Target, 2'-5' RNA ligase from Ensifer: MENGVSSGQLAFDLGAPGRAPVIDILYFSLLPDREVARRAMTIAERDFADQAVSGFLYMPDRLHLSVDKRWEGSGLPDLAVDDALRRGARVDLPPVAIELDRLESNGNGTDRPRVLTTHAASPGFSALVRQVTGLNRPLMAVPHMTLYRAVRAAPAISLPDPITFTARELVLIHARKGTGTWRILKRWPLAAPVHVD

Starting design, a 90-residue minibinder: MSKKQAKKNKKRRKELIKIIKKNYKEVKELLKSIPKDTVAEIFLHQQFTENKESYEMVDDDNYQFVKNLHFDFKTLLALTKKYLKEKAEE

Predicted structure:
Amino acid sequence: MENGVSSGQLAFDLGAPGRAPVIDILYFSLLPDREVARRAMTIAERDFADQAVSGFLYMPDRLHLSVDKRWEGSGLPDLAVDDALRRGARVDLPPVAIELDRLESNGNGTDRPRVLTTHAASPGFSALVRQVTGLNRPLMAVPHMTLYRAVRAAPAISLPDPITFTARELVLIHARKGTGTWRILKRWPLAAPVHVD
Amino acid sequence: MSKKQAKKNKKRRKELIKIIKKNYKEVKELLKSIPKDTVAEIFLHQQFTENKESYEMVDDDNYQFVKNLHFDFKTLLALTKKYLKEKAEE
């Protein structure tokens, strides 16, 4: 059941300023470059218009691929940031190839993120998730990039021209739901192999 | 990978597992005296719960996993001690 005011105003996926309790989120992410973001937004604007849904588009500078959420709660503990900084520093991987060839609706009820994603194996992305999380078990992680949020789902679409790019750095982000605040705390290169001189 | 390097890796894995077990026990003991009242305290307990699940599944065949688990418990021990030191100075 859906009541009243949505969190979909100008604060995008981070909620509306001053209306709801502020929740701190700390997470690792990969960011598209400017050209990839522009192309993703062209797809988003066309699909948003074609689906004729009520919702809101993300700003291009807020597009991201979530890798791992390290904290969510009211207040951000300094120890959580320390832990995340140490995890970021241990990552030792080459650049990560990303391919997003599907457009799908996630979520449930009246909060339906519309995402670029893939069903194909993503071994570089999976390796990154394993190194950040430290998980022991087999992991088949696939990247997702939210383009907009809508009040209802739309059919899955295969993209004839996939979005592809190479992610060259891992970022740590502190976001505050309810305020729209979003900032990068640290960046780490996904360096080329060290066998060079 | 050479036989010599494979033998070194196996020895290192065994060394890391010993350290992991020691650090696990030390963190567990320290957390007995730490409540879950503040966000810092809640974070420490959450990290221990996550690391404990991996610890209970530890099997020495996956060297990268053992290295990650060692790092995670070493980090958690350091952060737990940092918290206790700062608490004692208040």
């Amino acid at each position: 059941m859906e009541n009243g005011v949505s969190s979909g105003q100008l604060a995008f996926d981070l909620g509306a300023p001053g209306r709801a309790p502020v929740i701190d989120i700390l997470y690792f992410s990969l960011l598209p470059d400017r050209e990839v973001a522009r192309r993703a937004m062209t797809i988003a604007e066309r699909d948003f218009a074609d689906q004729a849904v009520s919702g809101f588009l993300y700003m291009p500078d807020r597009l991201h691929l979530s890798v791992d959420k390290r904290w969510e709660g009211s207040g951000l503990p300094d120890l959580a940031v320390d832990d995340a900084l140490r995890r970021g520093a241990r990552v030792d991987l080459p650049p990560v190839a990303i391919e997003l060839d599907r457009l799908e609706s996630n979520g449930n009820g009246t909060d339906r993120p519309r995402v670029l994603t893939t069903h194909a194996a993503s071994p570089g992305f999976s390796a990154l998730v394993r190194q950040v999380t430290g998980l022991n078990r087999p992991l088949m992680a696939v990247p997702h990039m939210t383009l907009y949020r809508a009040v209802r789902a739309a059919p899955a679409i295969s993209l004839p021209d996939p979005i592809t790019f190479t992610a060259r750095e891992l970022v740590l982000i502190h976001a505050r739901k309810g305020t729209g605040t979003w900032r990068i705390l640290k960046r780490w290169p996904l360096a080329a192999p060290v066998h060079v001189d | 990978m050479s036989k010599k390097q494979a033998k070194k890796n196996k020895k290192r894995r065994k060394e890391l597992i010993k350290i992991i077990k020691k650090n696990y026990k030390e963190v567990k003991e320290l957390l007995k005296s730490i409540p879950k009242d503040t966000v810092a305290e809640i974070f420490l307990h959450q990290q221990f719960t996550e690391n404990k699940e991996s610890y209970e599944m530890v099997d020495d065949d996956n060297y990268q996993f053992v290295k990650n688990l060692h790092f995670d418990f070493k980090t958690l021990l350091a952060l737990t001690k940092k918290y206790l030191k700062e608490k004692a100075e208040e």

The site on the target combined a nonpolar patch (Trp71, Pro77, Leu79, Ala80), flanked by Arg70, with a charged helical face (Asp82, Asp83, Arg86, Arg87, Arg90) and a helix end and loop running from Arg130 to Leu139. In the starting design, binder helix 2 covered the patch, while helix 3 lay along the charged face and reached the loop. Below, target residues are identified as such, and all others belong to the binder. All structures and effects on binding were computed, and none was tested experimentally.

## Candidate 1: F43L

F43L gave a far poorer predicted binder than the starting design. Phe43, on helix 2, had rested against target Trp71, Leu79, Ala80 and Asp83, and with leucine there the binder could not be placed reliably. Leucine is also hydrophobic, but it probably lacked the broad aromatic surface needed to span this patch. The starting design remained the current lead.

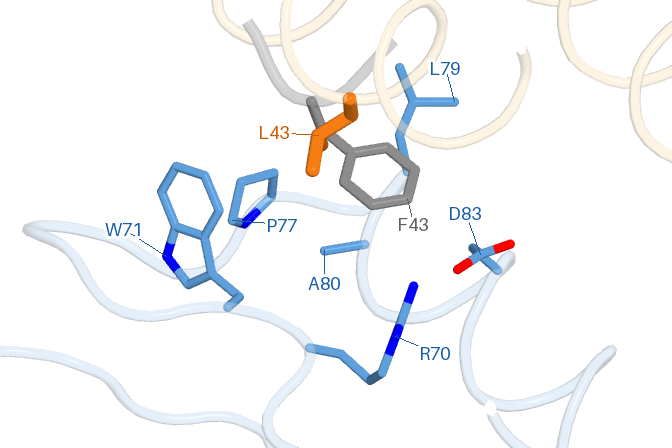
F43L is shown with target Arg70, Trp71, Pro77, Leu79, Ala80 and Asp83, with the old side chain in gray, the new one in orange and target residues in blue. These views use one predicted model apiece and draw its polar contacts as dashes; the discussion ignores those that don't recur across predictions.

## Candidate 2: A78D

A78D, on helix 3, was predicted to strengthen binding. Ala78 had only grazed target Arg86, whereas aspartate formed a salt bridge with it, and this pairing of opposite charges was the likely source of the gain. Elsewhere, Met57 came against target Arg137, and Asn68 gained a hydrogen bond to target Arg90. This candidate became the current lead.

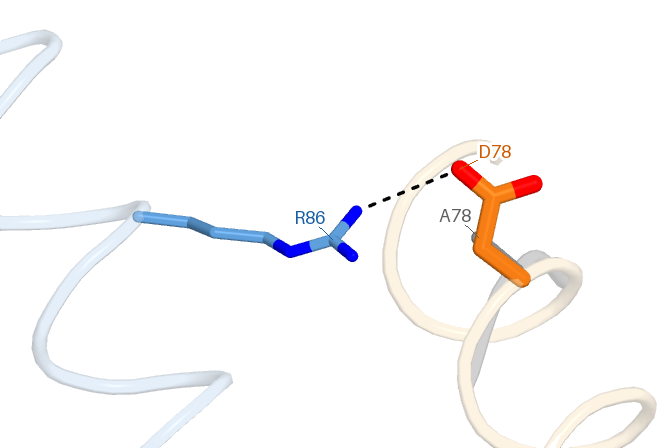
A78D is shown beside target Arg86.

## Candidate 3: D78N

D78N ranked far worse than the current lead. The salt bridge to target Arg86 disappeared, Asn78 found no stable partner, and Asn68 lost its hydrogen bond to target Arg90. Because asparagine is close to aspartate in size but neutral, the comparison suggested that the negative charge mattered here. Asp78 was kept.

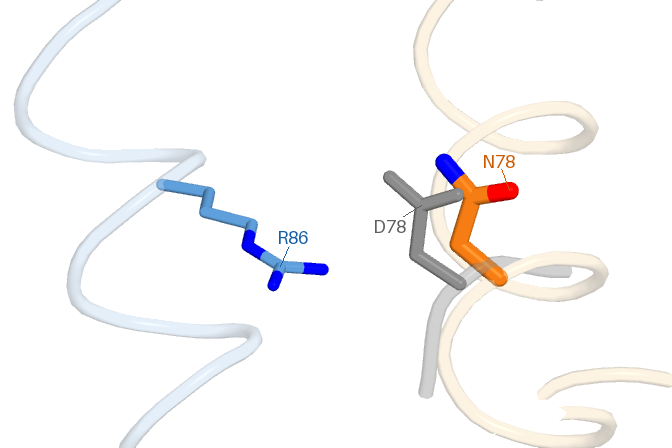
D78N is shown beside target Arg86.

## Candidate 4: M57D

With M57D, on helix 2, predicted binding was essentially unchanged. Methionine had leaned on target Arg137, while aspartate made only glancing contact with target Asn136 and Arg137. New hydrogen bonds, from Ser54 to the backbone of target Gly134 and from Asp60 to target Asn136, may have offset the lost packing and the loss of the bond between Asn68 and target Arg90. Placing an acid near an arginine had not been enough to form a salt bridge, and the mutation was not carried forward.

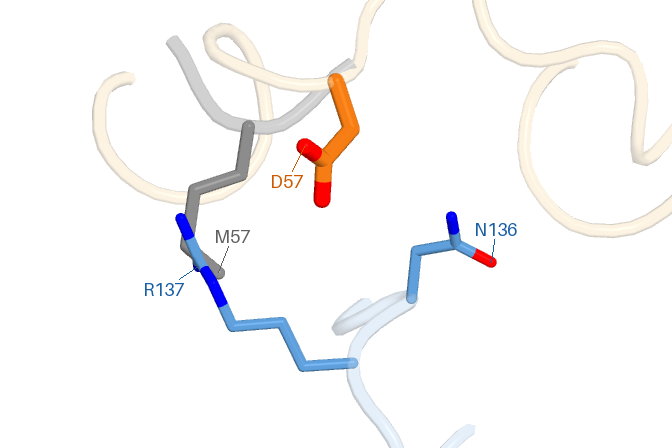
M57D is shown with target Asn136 and Arg137.

## Candidate 5: F65H

F65H came out far behind in the prediction. Phe65, on helix 3, had lain across target Gly134, Leu135 and Asn136, and histidine retained only the last of these contacts. The smaller, more polar ring probably covered the loop less well, and a new hydrogen bond from Ser54 to the backbone of target Gly134 did not make up the difference.

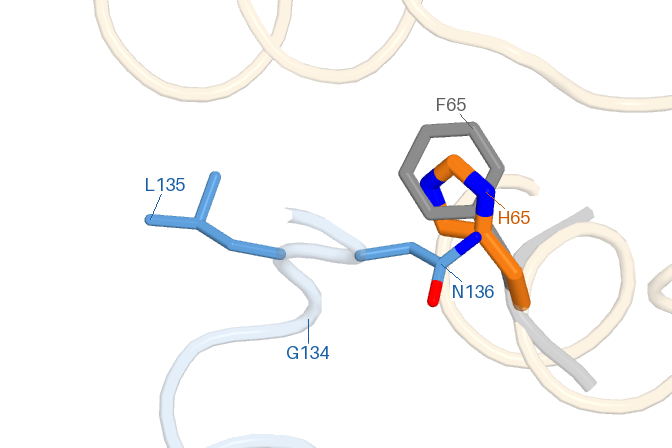
F65H is shown with target Gly134, Leu135 and Asn136.

## Candidate 6: L79D

Predicted binding was much weaker with L79D on helix 3. The binder's Leu79 had fitted against target Leu79, Asp82 and Asp83. Aspartate still touched target Leu79 and formed a salt bridge with target Arg86, but Asp78 lost its own bridge to that arginine. Asn68 and Phe71 also lost contacts with target Arg90, although Gln46 settled against target Trp71. The mutation thus exchanged one salt bridge for another, probably at the cost of nonpolar packing and of repulsion from the target's aspartates.

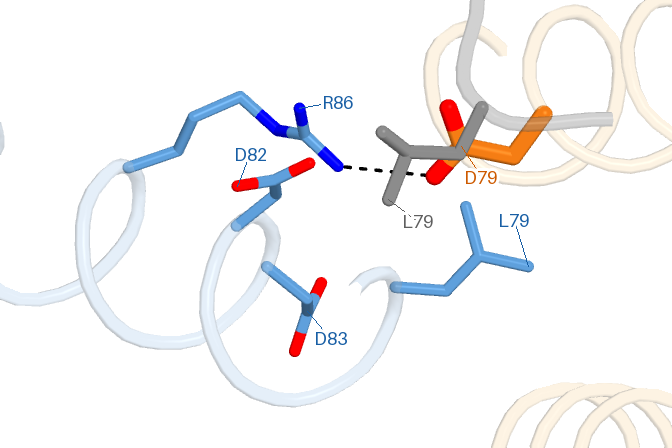
The binder's L79D mutation is shown with target Leu79, Asp82, Asp83 and Arg86.

## Candidate 7: S54M

S54M, on helix 2, ranked worse than the current lead. Serine had been in marginal contact with target Gly134 and Leu135. Methionine reached target Leu135 more fully, but Phe65 lost contact with that residue, suggesting that the larger side chain competed with its neighbor. The salt bridge from Glu50 to target Arg70 and the hydrogen bond from Asn68 to target Arg90 also disappeared, while Asn68 gained packing against target Gly134 and Phe71 against target Arg87. These mixed changes pointed to no single cause.

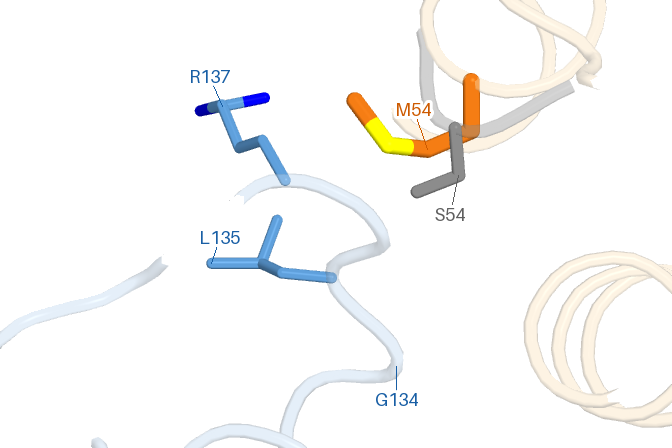
S54M is shown with target Gly134, Leu135 and Arg137.

## Candidate 8: A40V

A40V was predicted to weaken binding greatly. Ala40, on helix 2, had only brushed target Pro77 and Leu79, yet the valine variant yielded no dependable model of the complex. A branched side chain may have been too bulky for the helix to approach the patch closely, although the contacts alone did not establish this.

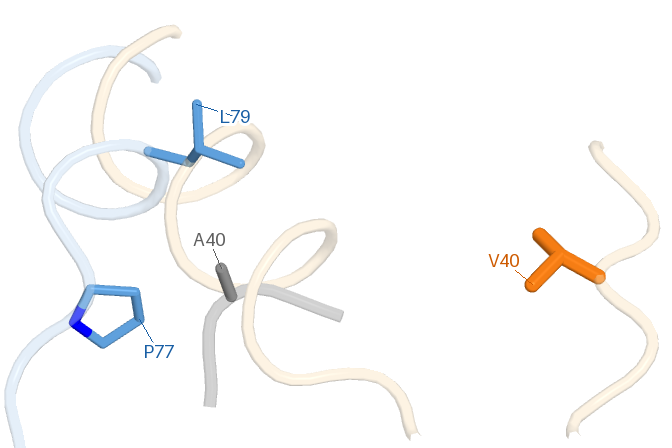
A40V is overlaid on the current lead's pose, with target Pro77 and Leu79.

## Candidate 9: F71Q

F71Q produced a much poorer predicted binder. The ring of Phe71, on helix 3, had lain against target Arg86 and Arg90, whereas glutamine scarcely reached the latter. Aromatic rings pack well against the long stems and flat guanidinium groups of arginines, and losing this support may have loosened the helix. Consistent with that, Asn68 lost its hydrogen bond to target Arg90, Asp78 its salt bridge to target Arg86, and Leu79 its contact with target Asp83, although Thr75 gained a hydrogen bond to target Arg86.

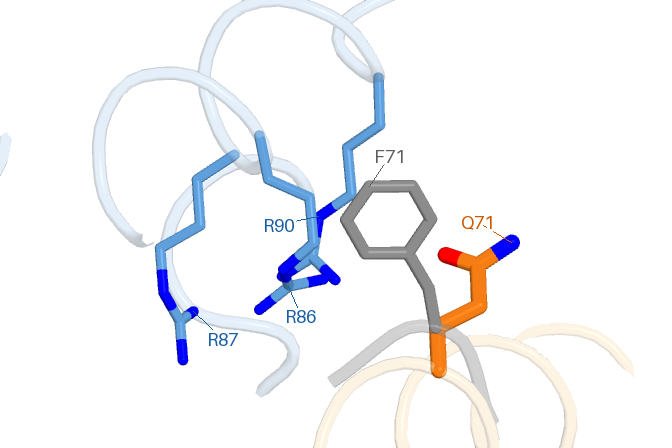
F71Q is shown with target Arg86, Arg87 and Arg90.

## Candidate 10: D72N

D72N came out ahead in the prediction. Asp72, on helix 3, had formed salt bridges with target Arg87 and Arg90. Asparagine instead hydrogen-bonded to target Arg87 and to the backbone of target Thr133 and Gly134, and sat closely against that glycine. Unlike a carboxylate, an amide can donate hydrogen bonds as well as accept them, which probably let it engage both the arginine and the backbone.

Packing also appeared between Asn68 and target Gly134, Phe71 and target Arg87, and Lys82 and target Leu79. The gains apparently outweighed the loss of contacts between Glu50 and target Arg70, Asn62 and target Asn136, and Phe65 and target Leu135. This candidate, carrying A78D and D72N, became the current lead.

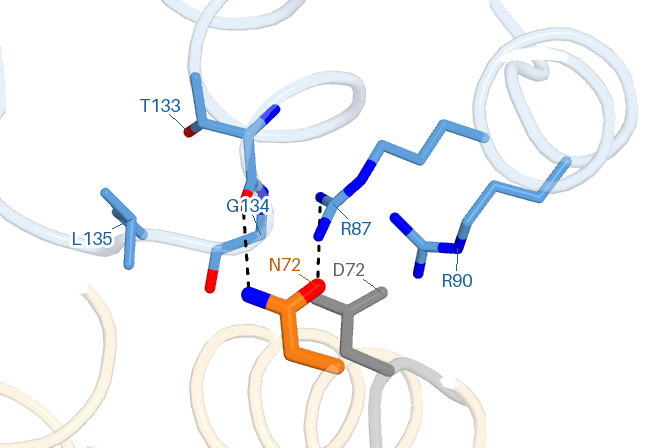
D72N is shown with target Arg87, Arg90, Thr133, Gly134 and Leu135.

## Candidate 11: Q46I

Q46I ranked far worse than the current lead. Gln46, on helix 2, had made only light contact with target Trp71, and with isoleucine the binder's placement became uncertain. A branched nonpolar side chain may have fitted poorly at this edge of the patch, but so slight a contact did not explain the size of the effect.

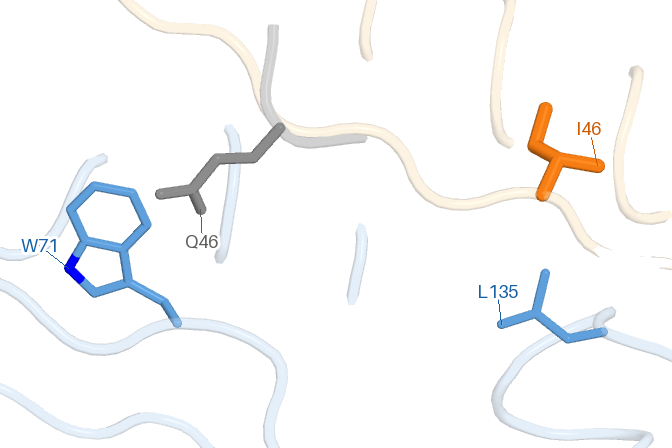
Q46I is overlaid on the current lead's pose, with target Trp71 and Leu135.

## Candidate 12: N68D

N68D, on helix 3, sharply weakened predicted binding. Asn68 had hydrogen-bonded to target Arg90 and nestled against target Gly134, and no reliable bound arrangement emerged with aspartate. Despite the nearby arginine, a charged group that cannot donate hydrogen bonds may have been costly to bury against the loop backbone.

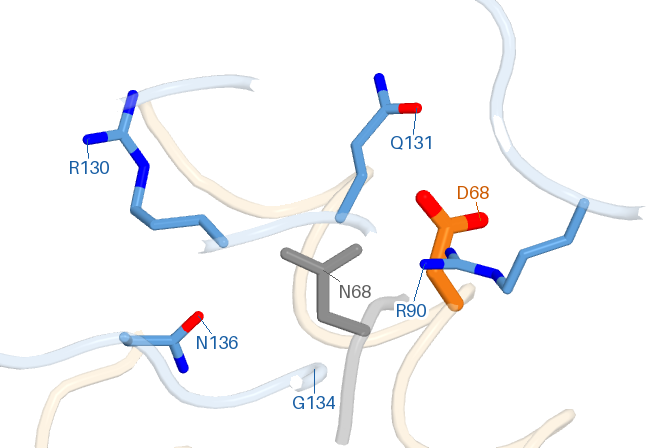
N68D is overlaid on the current lead's pose, with target Arg90, Arg130, Gln131, Gly134 and Asn136.

## Candidate 13: F71Q

F71Q, now made in the presence of Asn72, again ranked far worse. In the current lead Phe71 contacted target Arg86, Arg87 and Arg90, and without the ring the complex could not be modeled with confidence. The hydrogen bonds of Asn72 apparently could not substitute for the aromatic packing next to them.

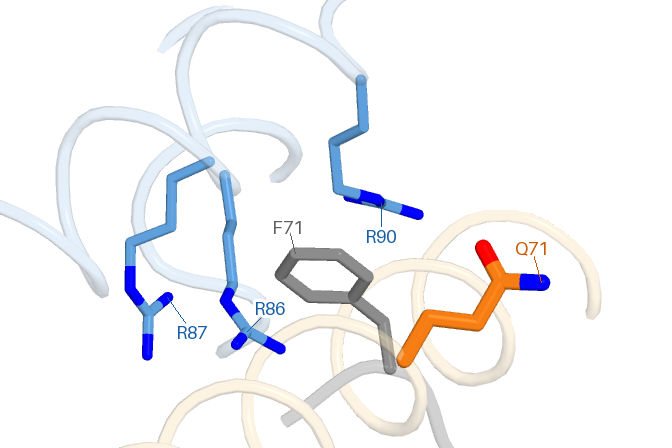
F71Q is overlaid on the current lead's pose, with target Arg86, Arg87 and Arg90.

## Candidate 14: N72E

N72E fell far behind in the prediction. Glutamate formed a salt bridge with target Arg87 but gave up asparagine's contacts with target Thr133 and Gly134. Asn68 also lost its hydrogen bond to target Arg90, and Lys82 its contact with target Leu79. Both acidic residues had now ranked below asparagine, suggesting that bonding to the target backbone was worth more here than charge pairing.

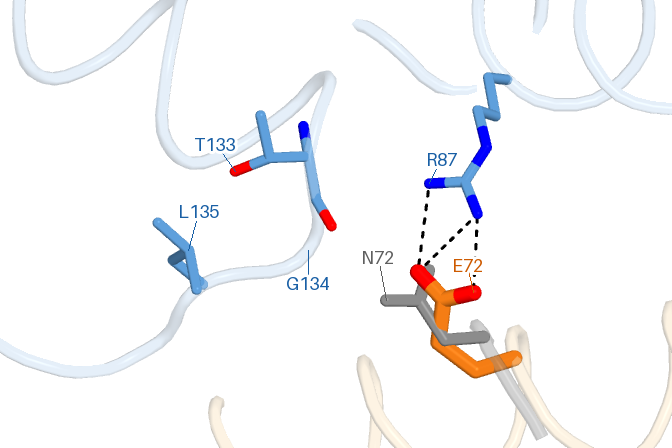
N72E is shown with target Arg87, Thr133, Gly134 and Leu135.

## Candidate 15: F71L

The F71L candidate was a far poorer predicted binder. Removing the ring that had lain against target Arg86, Arg87 and Arg90 left the binder without a well-defined position. Since neither polar glutamine nor nonpolar leucine could replace phenylalanine, the size and flat face of the ring probably mattered more than hydrophobicity alone.

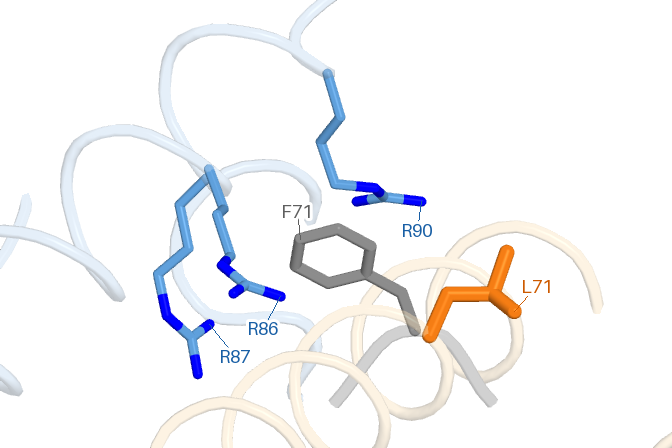
F71L is overlaid on the current lead's pose, with target Arg86, Arg87 and Arg90.

## Candidate 16: F43S

With F43S, predicted binding was much weaker. Phenylalanine's contacts with target Trp71, Leu79, Ala80 and Asp83 vanished, serine made no lasting contact, and the binder adopted a different pose. Together with F43L, this suggested that a large aromatic side chain anchored helix 2 on the nonpolar patch.

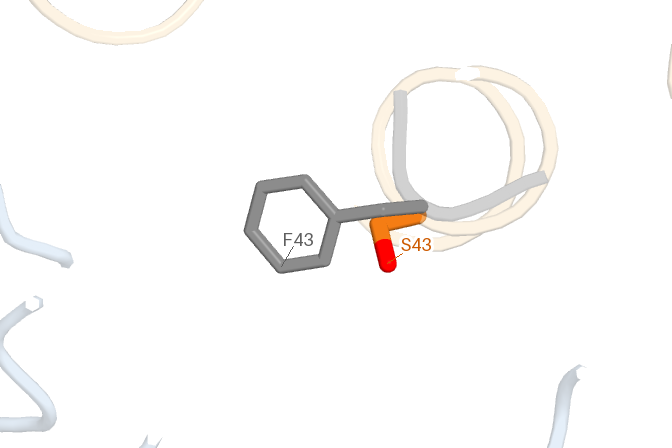
F43S is shown with the old binder overlaid on the new pose, where no target residue is near enough to be drawn.

## Candidate 17: T75W

T75W, on helix 3, was predicted to weaken binding. Threonine had only skimmed target Asp83 and Arg86, whereas tryptophan pressed against target Asp82, Asp83 and Arg86 and hydrogen-bonded to target Asp83. Glu50 also regained its salt bridge with target Arg70. However, Asn72 shifted its hydrogen bond from target Arg87 to target Arg90, Asn68 lost its bond to target Arg90, and Phe71 parted from target Arg87. The bulky indole seemed to gain its contacts at the expense of better ones nearby.

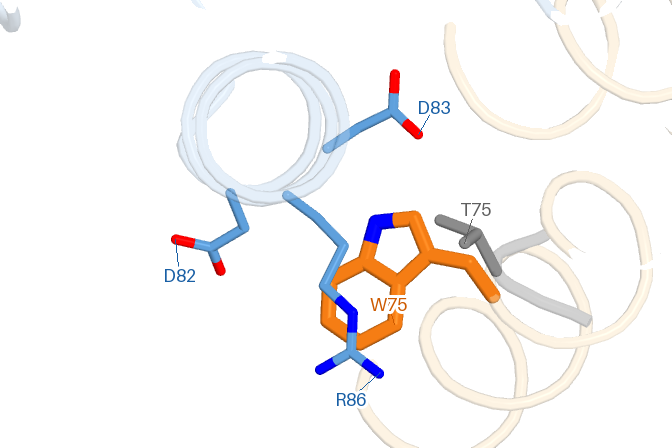
T75W is shown with target Asp82, Asp83 and Arg86.

## Candidate 18: Q47V

Q47V came out behind the current lead in the prediction. Gln47, on helix 2, had hydrogen-bonded to target Arg70, while the shorter, nonpolar valine made only faint contact with target Arg70 and Arg87. Asn72 lost its bonds to target Arg87 and the backbone of target Gly134, and replaced Asn68 as a partner of target Arg90. A restored salt bridge from Glu50 to target Arg70 apparently did not compensate for these changes.

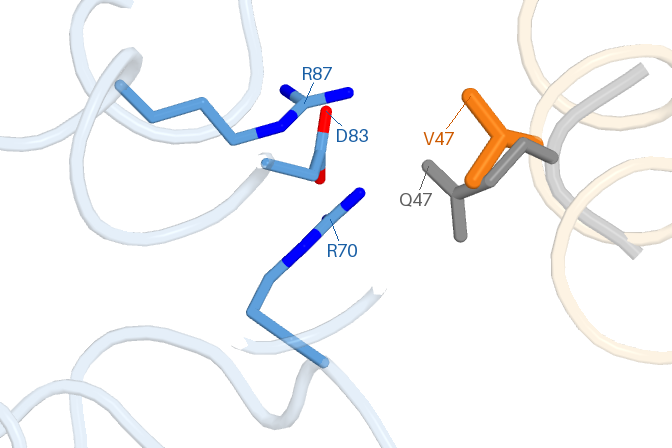
Q47V is shown with target Arg70, Asp83 and Arg87.

## Final design

The best design overall was candidate 10, which carried A78D and D72N. It ranked far better than the starting design, and its interface was predicted with confidence.

Final sequence: MSKKQAKKNKKRRKELIKIIKKNYKEVKELLKSIPKDTVAEIFLHQQFTENKESYEMVDDDNYQFVKNLHFNFKTLLDLTKKYLKEKAEE

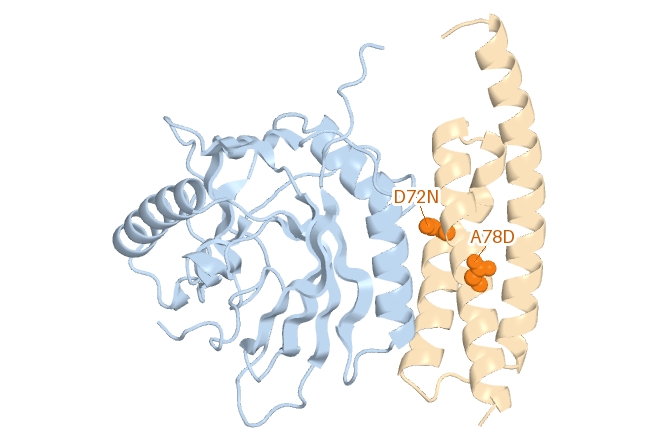
The final complex is shown with the target in pale blue, the binder in pale orange and the side chains changed by D72N and A78D as orange spheres.

## What the target favored

The predictions favored an aromatic anchor on each contacting helix: Phe43 on the nonpolar patch around target Trp71 and Leu79, and Phe71 against target Arg86, Arg87 and Arg90. Leucine sufficed at neither position. Hydrophobic support came from Phe65 on the target loop and from the binder's Leu79 on the target helix. Val39, Ile42, Leu44 and Tyr83 also covered the patch, and Lys82 paired with target Asp82, but these positions were not varied.

Among polar residues, the predictions favored a negative charge at position 78, opposite target Arg86, and neutral amides at positions 47, 68 and 72. Gln47 reached target Arg70, while Asn68 and Asn72 linked the target's arginines to the region around target Gly134.

The predictions argued against adding acids simply because the site was rich in arginine, since they ranked worse at positions 68, 72 and 79 and brought no gain at 57. They also disfavored β-branched replacements at positions 40, 46 and 47 and added bulk at 54 and 75, where new local contacts came with the loss of established ones.